# Designing a minibinder against a bacterial PII protein

An exposed beta strand offers backbone hydrogen bonds, but water can satisfy those too. On the bacterial PII signal transducing protein, such a strand lies among hydrophobic and charged side chains, so a binder must cover greasy surface without stranding polar groups. All structures and binding effects here come from computation, not from experiment.

Target sequence: MTMKEIRAIVRPSRLERLRTELRAIPNFPGVTIFKAEGFTAPAAVDKRTVKDELTDFSDKLMVCVIVEESMVEPIRQAIVAACRTGQIGDGLVWTVDIGEMHRIRDGGAVS

Starting 64-residue binder: MPLDELFFYPSGRWLTVILVFSKKVTKKELEEVKEELAEPLREIARSRGAKGFRFSDNFPIKID

Folding the sequences together gives this model.
């Protein structure tokens, strides 16, 4: 069993839709959510331009889900469906490889 | 400059920064972007109470 982490940056206004979509997935393992900030960057980057753009950030949520590899695509699709508005700033979703993982409850390796 | 989006979040005492590019970048281009962003990002980290900032190791950047 290969485990992956799915990470997403999404609009806070989509949290309820996201919760609904994820809870509908059989055996959903749970989700961790914390605050992030961001913006769509300008075409040019220098310290004055970047500083001006970086003073007008939007609040975002970072979403983290750890699942077996077979569940990555269904969960990615659920996140996109719940969180897309079609507008610039909708965010992104990606996967991260997990090396060795252990369950805290008993210290056992997750296979 | 090919930078499309920038996101950040606190992680421990650091502000973790994600750079999103619209296309592949060379290693030289990436380092140039990081150098130009360093001072502004340091200021943002300070304003958010962070010790400093670091670029995420877990977000893939497509290198040409």
């Amino acid at each position: 069993m290969t485990m992956k982490e799915i990470r997403a940056i999404v609009r806070p206004s989509r949290l309820e839709r996201l919760r609904t979509e994820l809870r509908a997935i059989p055996n959903f393992p749970g989700v961790t959510i914390f605050k992030a900030e961001g913006f769509t960057a300008p075409a040019a980057v220098d310290k004055r331009t970047v500083k001006d753009e970086l003073t007008d950030f939007s609040d975002k949520l970072m979403v983290c889900v750890i699942v077996e590899e077979s569940m990555v695509e269904p969960i990615r699709q659920a996140i996109v469906a719940a969180c897309r508005t079609g507008q610039i700033g909708d965010g992104l979703v990606w996967t991260v490889d997990i090396g060795e993982m252990h369950r805290i409850r008993d210290g056992g390796a997750v296979s | 400059m090919p930078l499309d989006e920038l996101f950040f979040y606190p992680s421990g005492r650091w502000l973790t920064v994600i750079l999103v590019f619209s296309k592949k970048v060379t290693k030289k281009e990436l380092e140039e972007v990081k150098e130009e962003l360093a001072e502004p990002l340091r200021e943002i980290a300070r304003s958010r109470g962070a010790k400093g900032f670091r670029f995420s190791d877990n977000f893939p950047i497509k290198i040409d």

The binder's first strand pairs with the target around Glu37 to Ala41, while its helix lies against target residues including Val50 and Leu54. Each round makes substitutions in the incumbent, the best binder so far, and is compared with it.

Round 1. Phenylalanine 8 goes to histidine, tyrosine 9 to tryptophan and proline 40 to arginine. On the first strand, Phe8 pairs with target Glu37 and packs against it and Phe57, while Tyr9 hydrogen-bonds to target Arg7 and touches Phe34, Ala36 and Met62. Helical Pro40 meets target Lys47 and Val50. Predicted affinity falls sharply, and no reliable pose emerges. Added polarity, bulk or charge could each be responsible.

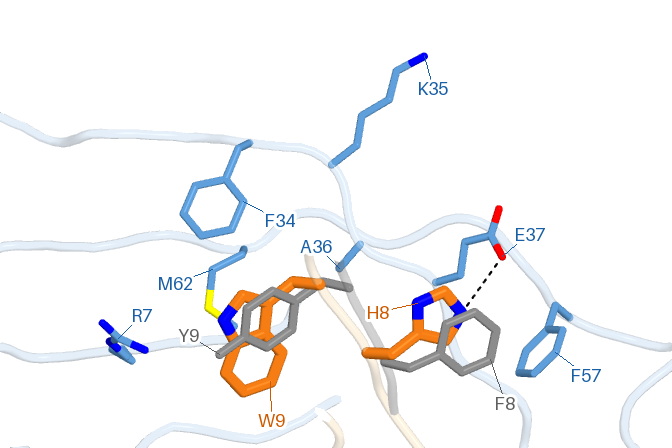
Tyrosine 9 to tryptophan and phenylalanine 8 to histidine near target Arg7, Phe34, Glu37 and Phe57, with old side chains gray, new ones orange and target residues blue. Only one of the repeated predictions is pictured each time, with dashes for its possible hydrogen bonds; the text goes by what most predictions agree on, which may be fewer bonds.

Round 2. Glutamate 39, a helix residue resting against target Lys47, becomes aspartate. The calculation is essentially indifferent, so the incumbent stays. The shorter side chain holds no steady contact, suggesting that this one contributes little.

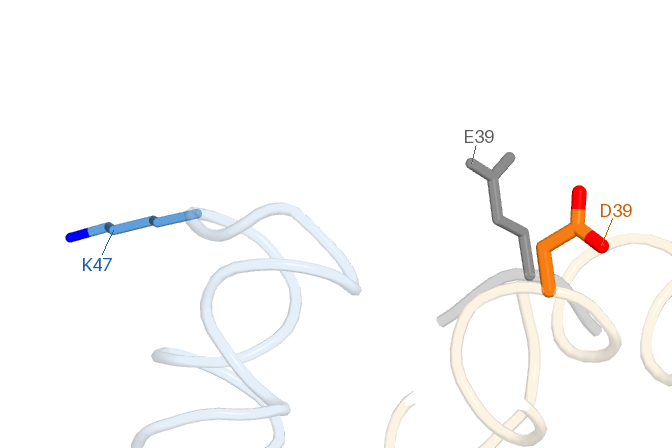
Glutamate 39 to aspartate, beside target Lys47.

Round 3. The helix takes glutamate 43 to tryptophan and arginine 48 to leucine. Glu43 has no lasting target contact, whereas Arg48 forms a salt bridge with target Glu37. The pair is computed to be strongly unfavorable, with no dependable pose. Leucine cannot replace the charge pairing, although the bulky tryptophan may also interfere.

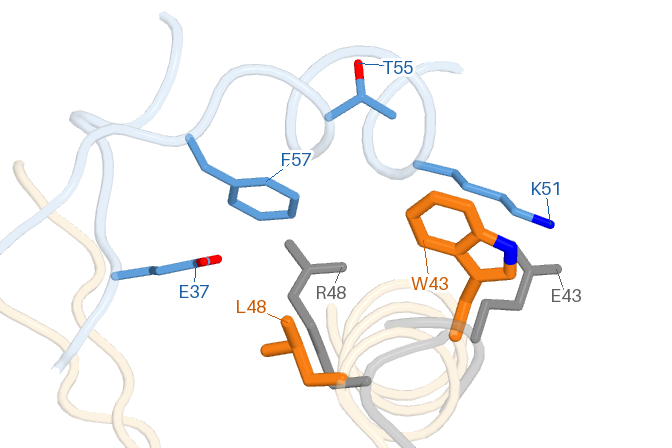
Glutamate 43 to tryptophan and arginine 48 to leucine, with target Glu37, Lys51 and Phe57.

Round 4. Aspartate 4, whose backbone pairs with target Ala41, changes to glutamate. Alongside come phenylalanine 8 to histidine, against target Glu37 and Phe57, and proline 40 to arginine, against target Lys47 and Val50. The calculation heavily disfavors the set and cannot place the binder confidently. His8 and Arg40 recur from round 1, which casts suspicion on them without separating their effects.

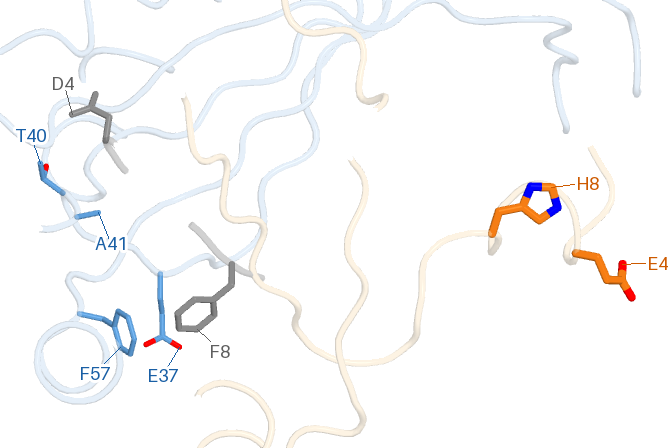
Phenylalanine 8 to histidine and aspartate 4 to glutamate, overlaid on the earlier pose near target Glu37, Ala41 and Phe57.

Round 5. Tyrosine 9 alone changes to methionine, at the spot contacting target Arg7, Phe34, Ala36 and Met62. This is predicted to diminish binding greatly, and the pose becomes uncertain. Methionine is hydrophobic but has neither a flat ring nor a hydroxyl, so the site probably wants tyrosine's combination of packing and hydrogen bonding.

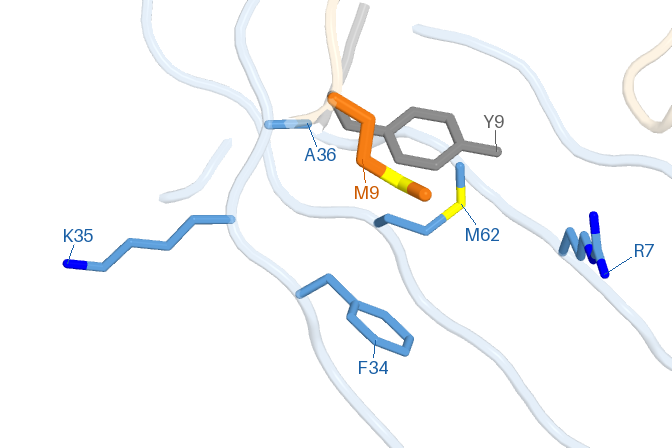
Tyrosine 9 to methionine, among target Arg7, Phe34, Ala36 and Met62.

Round 6. Phenylalanine 7 becomes histidine and tyrosine 9 becomes leucine. Phe7 sits against target Ile9, Gly38, Lys60 and Leu92, and Tyr9 against the patch by target Arg7. Predicted affinity drops steeply, leaving no trustworthy pose. Losing the tyrosine could suffice, given round 5, so the cost of a more polar ring at position 7 is unresolved.

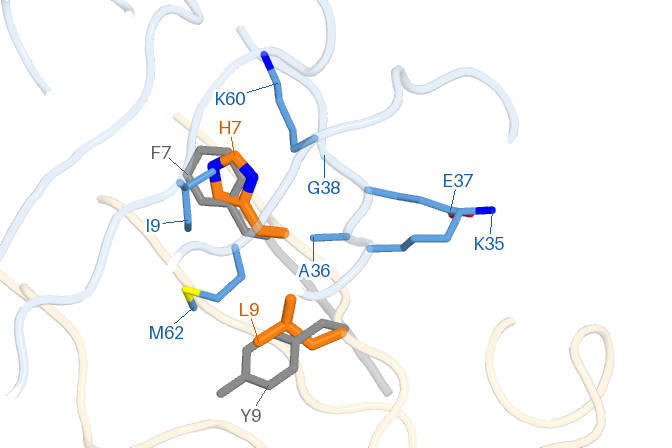
Phenylalanine 7 to histidine and tyrosine 9 to leucine, with target Ile9, Ala36, Gly38, Lys60 and Met62.

Round 7. Lysine 23, in a loop with no steady target contact, becomes arginine. The substitution is favored by the calculation and enters the incumbent. Arg23 makes no steady contact either, so the interface does not explain the gain.

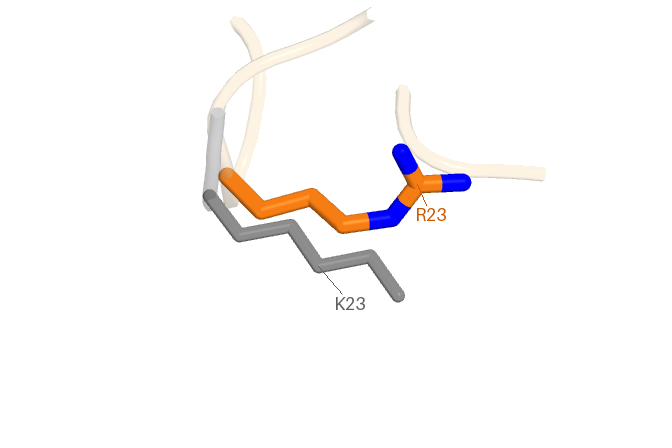
Lysine 23 to arginine, with no target residue near enough to draw.

Round 8. Serine 11, on the first strand and without a regular target partner, changes to glutamate. The result is computed to be unfavorable. Glu11 only grazes target Arg7, while binder Asn58 loses its backbone hydrogen bond to target Trp94 and binder Pro60 loses its packing there. The new charge may disturb the seating of that loop.

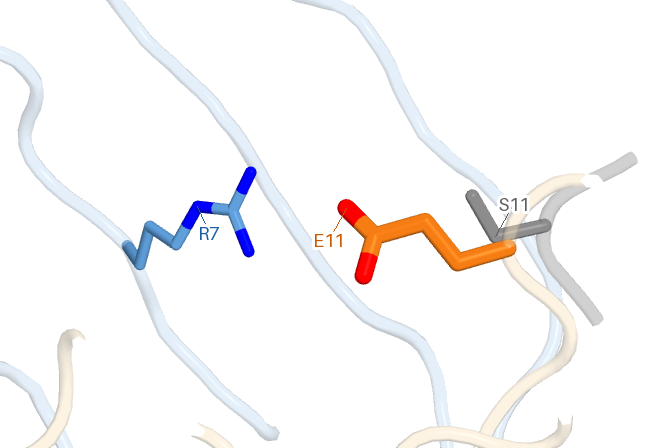
Serine 11 to glutamate, near target Arg7.

Round 9. Leucine 6 goes to isoleucine and arginine 48 to aspartate. In this incumbent, Leu6 pairs with the backbone of target Phe39 and touches Leu54, and Arg48 bridges to target Glu37. Predicted affinity plunges, and no convincing pose remains. Aspartate would face a like charge, though isoleucine's different branching may also fit poorly.

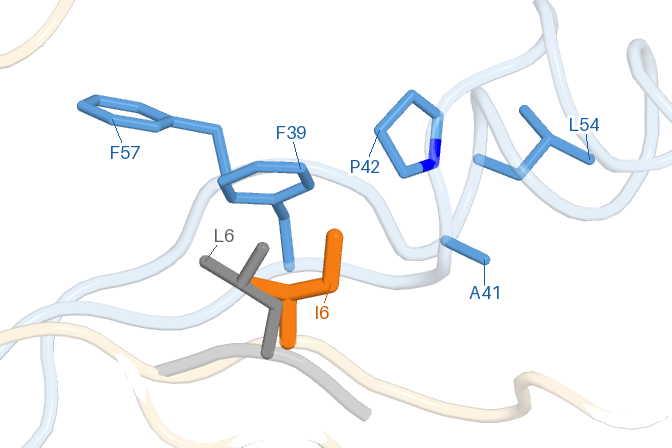
Leucine 6 to isoleucine, near target Phe39, Leu54 and Phe57.

Round 10. Glutamate 5, a strand residue that hydrogen-bonds to and packs against target Thr40, becomes isoleucine. Arginine 48, the partner of target Glu37, becomes tyrosine. These are strongly disfavored by the calculation, which finds no secure pose. Every replacement of Arg48 so far accompanies a large loss, implicating its salt bridge, but none is tested alone.

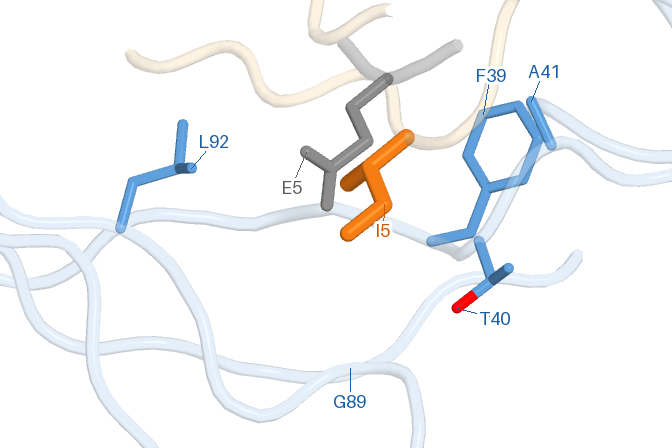
Glutamate 5 to isoleucine, near target Phe39, Thr40 and Leu92.

Round 11. Leucine 6, lying by target Phe39 and Leu54, changes to lysine. This is predicted to diminish binding severely, and the binder has no well-defined placement. Lysine can make the same backbone bonds, so the likely trouble is its side chain, which brings charge to a hydrophobic patch and lacks leucine's shape.

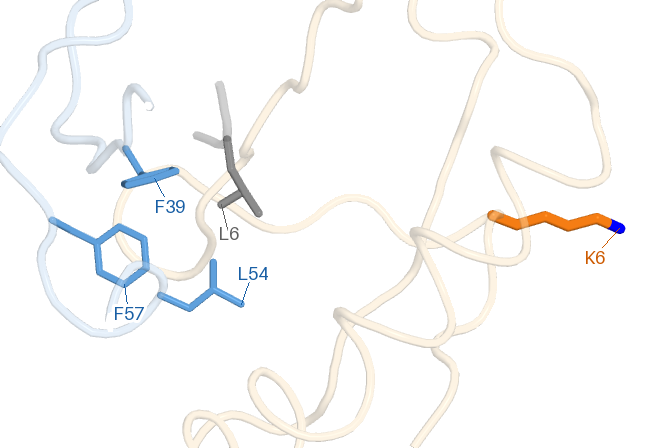
Leucine 6 to lysine, overlaid on the earlier pose beside target Phe39, Leu54 and Phe57.

Round 12. Glutamate 5 becomes lysine and phenylalanine 59 becomes aspartate. Glu5 hydrogen-bonds to target Thr40, and the loop residue Phe59 covers target Leu92 and Trp94. Predicted affinity falls. Lys5 still touches Thr40 but without the hydrogen bond, and Asp59 holds no contact. Uncovering the hydrophobic surface is a plausible cause, though both changes may contribute.

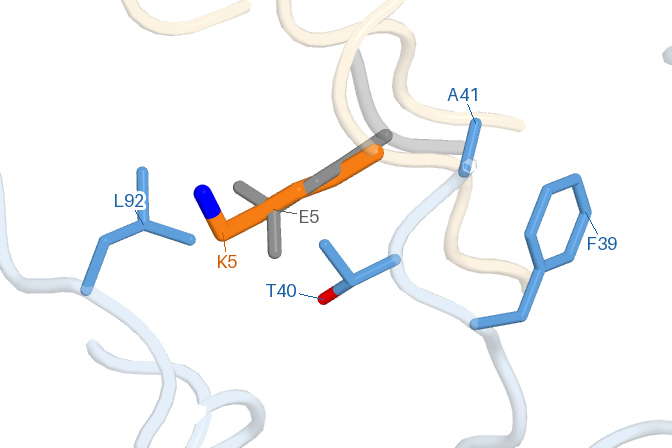
Glutamate 5 to lysine, near target Phe39, Thr40 and Ala41.

Round 13. Phenylalanine 8 goes to leucine, threonine 16 to valine and glutamate 36 to alanine. Phe8 contacts target Glu37 and Phe57, while Thr16 on the second strand and Glu36 on the helix have no steady partners. The trio is computed to be favorable and is carried forward. Leu8 keeps the old contacts, Ala36 meets target Lys47, and Val16 still has none. Binder Leu6 gains target Phe57, and Glu5 loses its steady hold on target Thr40. Position 8 apparently needs no aromatic ring, but no single substitution can be credited.

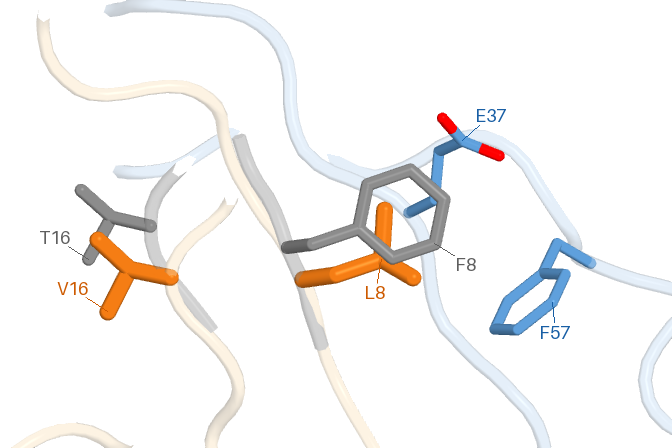
Phenylalanine 8 to leucine and threonine 16 to valine, with target Glu37 and Phe57.

Round 14. Two loop residues change, serine 22 to arginine and asparagine 58 to aspartate. Ser22 has no steady contact, while Asn58 makes a backbone hydrogen bond to target Trp94 and touches Val96. The pair is predicted to boost binding and joins the incumbent. Arg22 hydrogen-bonds to the backbone of target Ala41 and Pro42, and Asp58 adds a salt bridge with target Arg7 to the old contacts. Binder Met1 and Leu3 pick up target Asp46 and Ala41, respectively, and Glu43 bridges to target Lys51. Either new polar anchor, or both, could explain the gain.

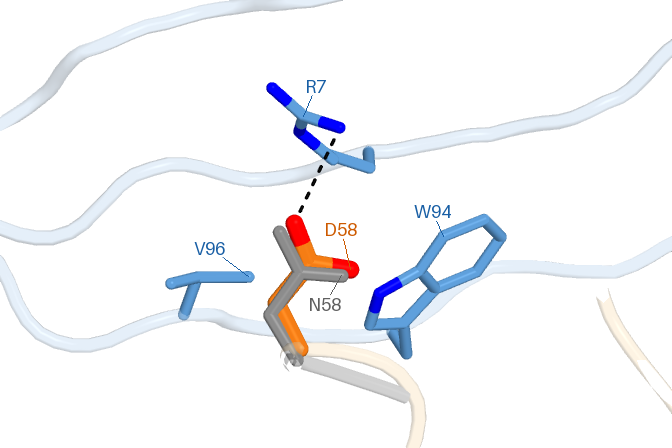
Asparagine 58 to aspartate, with target Arg7, Trp94 and Val96.

Round 15. Glutamate 43, now paired with target Lys51, becomes methionine. Predicted affinity is about unchanged, and the incumbent stands. Met43 has no steady contact, so the bridge seems dispensable, perhaps because water competes for both charges.

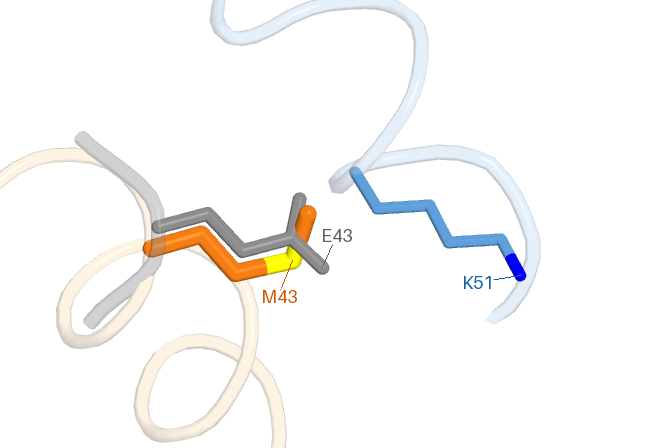
Glutamate 43 to methionine, beside target Lys51.

Round 16. Glutamate 5 goes to leucine, glutamate 39 to serine and aspartate 58 to alanine. Glu5 only brushes target Phe39, Thr40 and Gly89, Glu39 has no steady partner, and Asp58 engages target Arg7, Trp94 and Val96. The combination is computed to be highly unfavorable. Leu5 packs on Thr40 and Ser39 remains free. Ala58 loses the salt bridge and backbone bond, scarcely reaching Trp94 and Val96, and binder Pro60 slips off Trp94. Loosening of this loop is the likeliest cause, though it is not isolated.

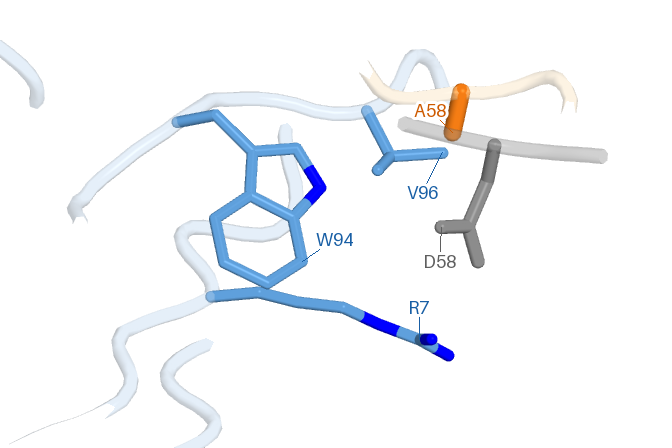
Aspartate 58 to alanine, with target Arg7, Trp94 and Val96.

The best design overall comes from round 14 and carries Leu8, Val16, Arg22, Arg23, Ala36 and Asp58. The calculation favors it greatly over the start and models its interface with confidence.

Final sequence: MPLDELFLYPSGRWLVVILVFRRKVTKKELEEVKEALAEPLREIARSRGAKGFRFSDDFPIKID

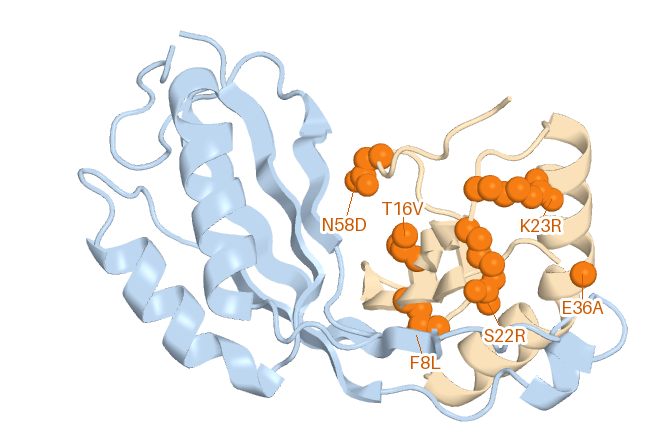
The final complex, with the target pale blue, the binder pale orange and side chains that differ from the start as orange spheres.

The predictions favor a binder strand whose positions 4, 6 and 8 pair with target Ala41, Phe39 and Glu37. Single substitutions give the clearest case for leucine at 6, against a hydrophobic patch, and tyrosine at 9, reaching target Arg7. Grouped substitutions support, less directly, phenylalanine at 7, leucine at 8 and phenylalanine at 59 over target Leu92 and Trp94.

Around this core, the predictions favor arginine at 48 for target Glu37, aspartate at 58 for target Arg7, and arginine at 22 for the target backbone, all judged in combination. Arginine at 23 helps for reasons unknown, and positions 39 and 43 tolerate some change. They argue against charge on the hydrophobic patches, replacing Tyr9 or Arg48, combining His8 with Arg40, and substitutions that loosen the binder's C-terminal loop from target Trp94.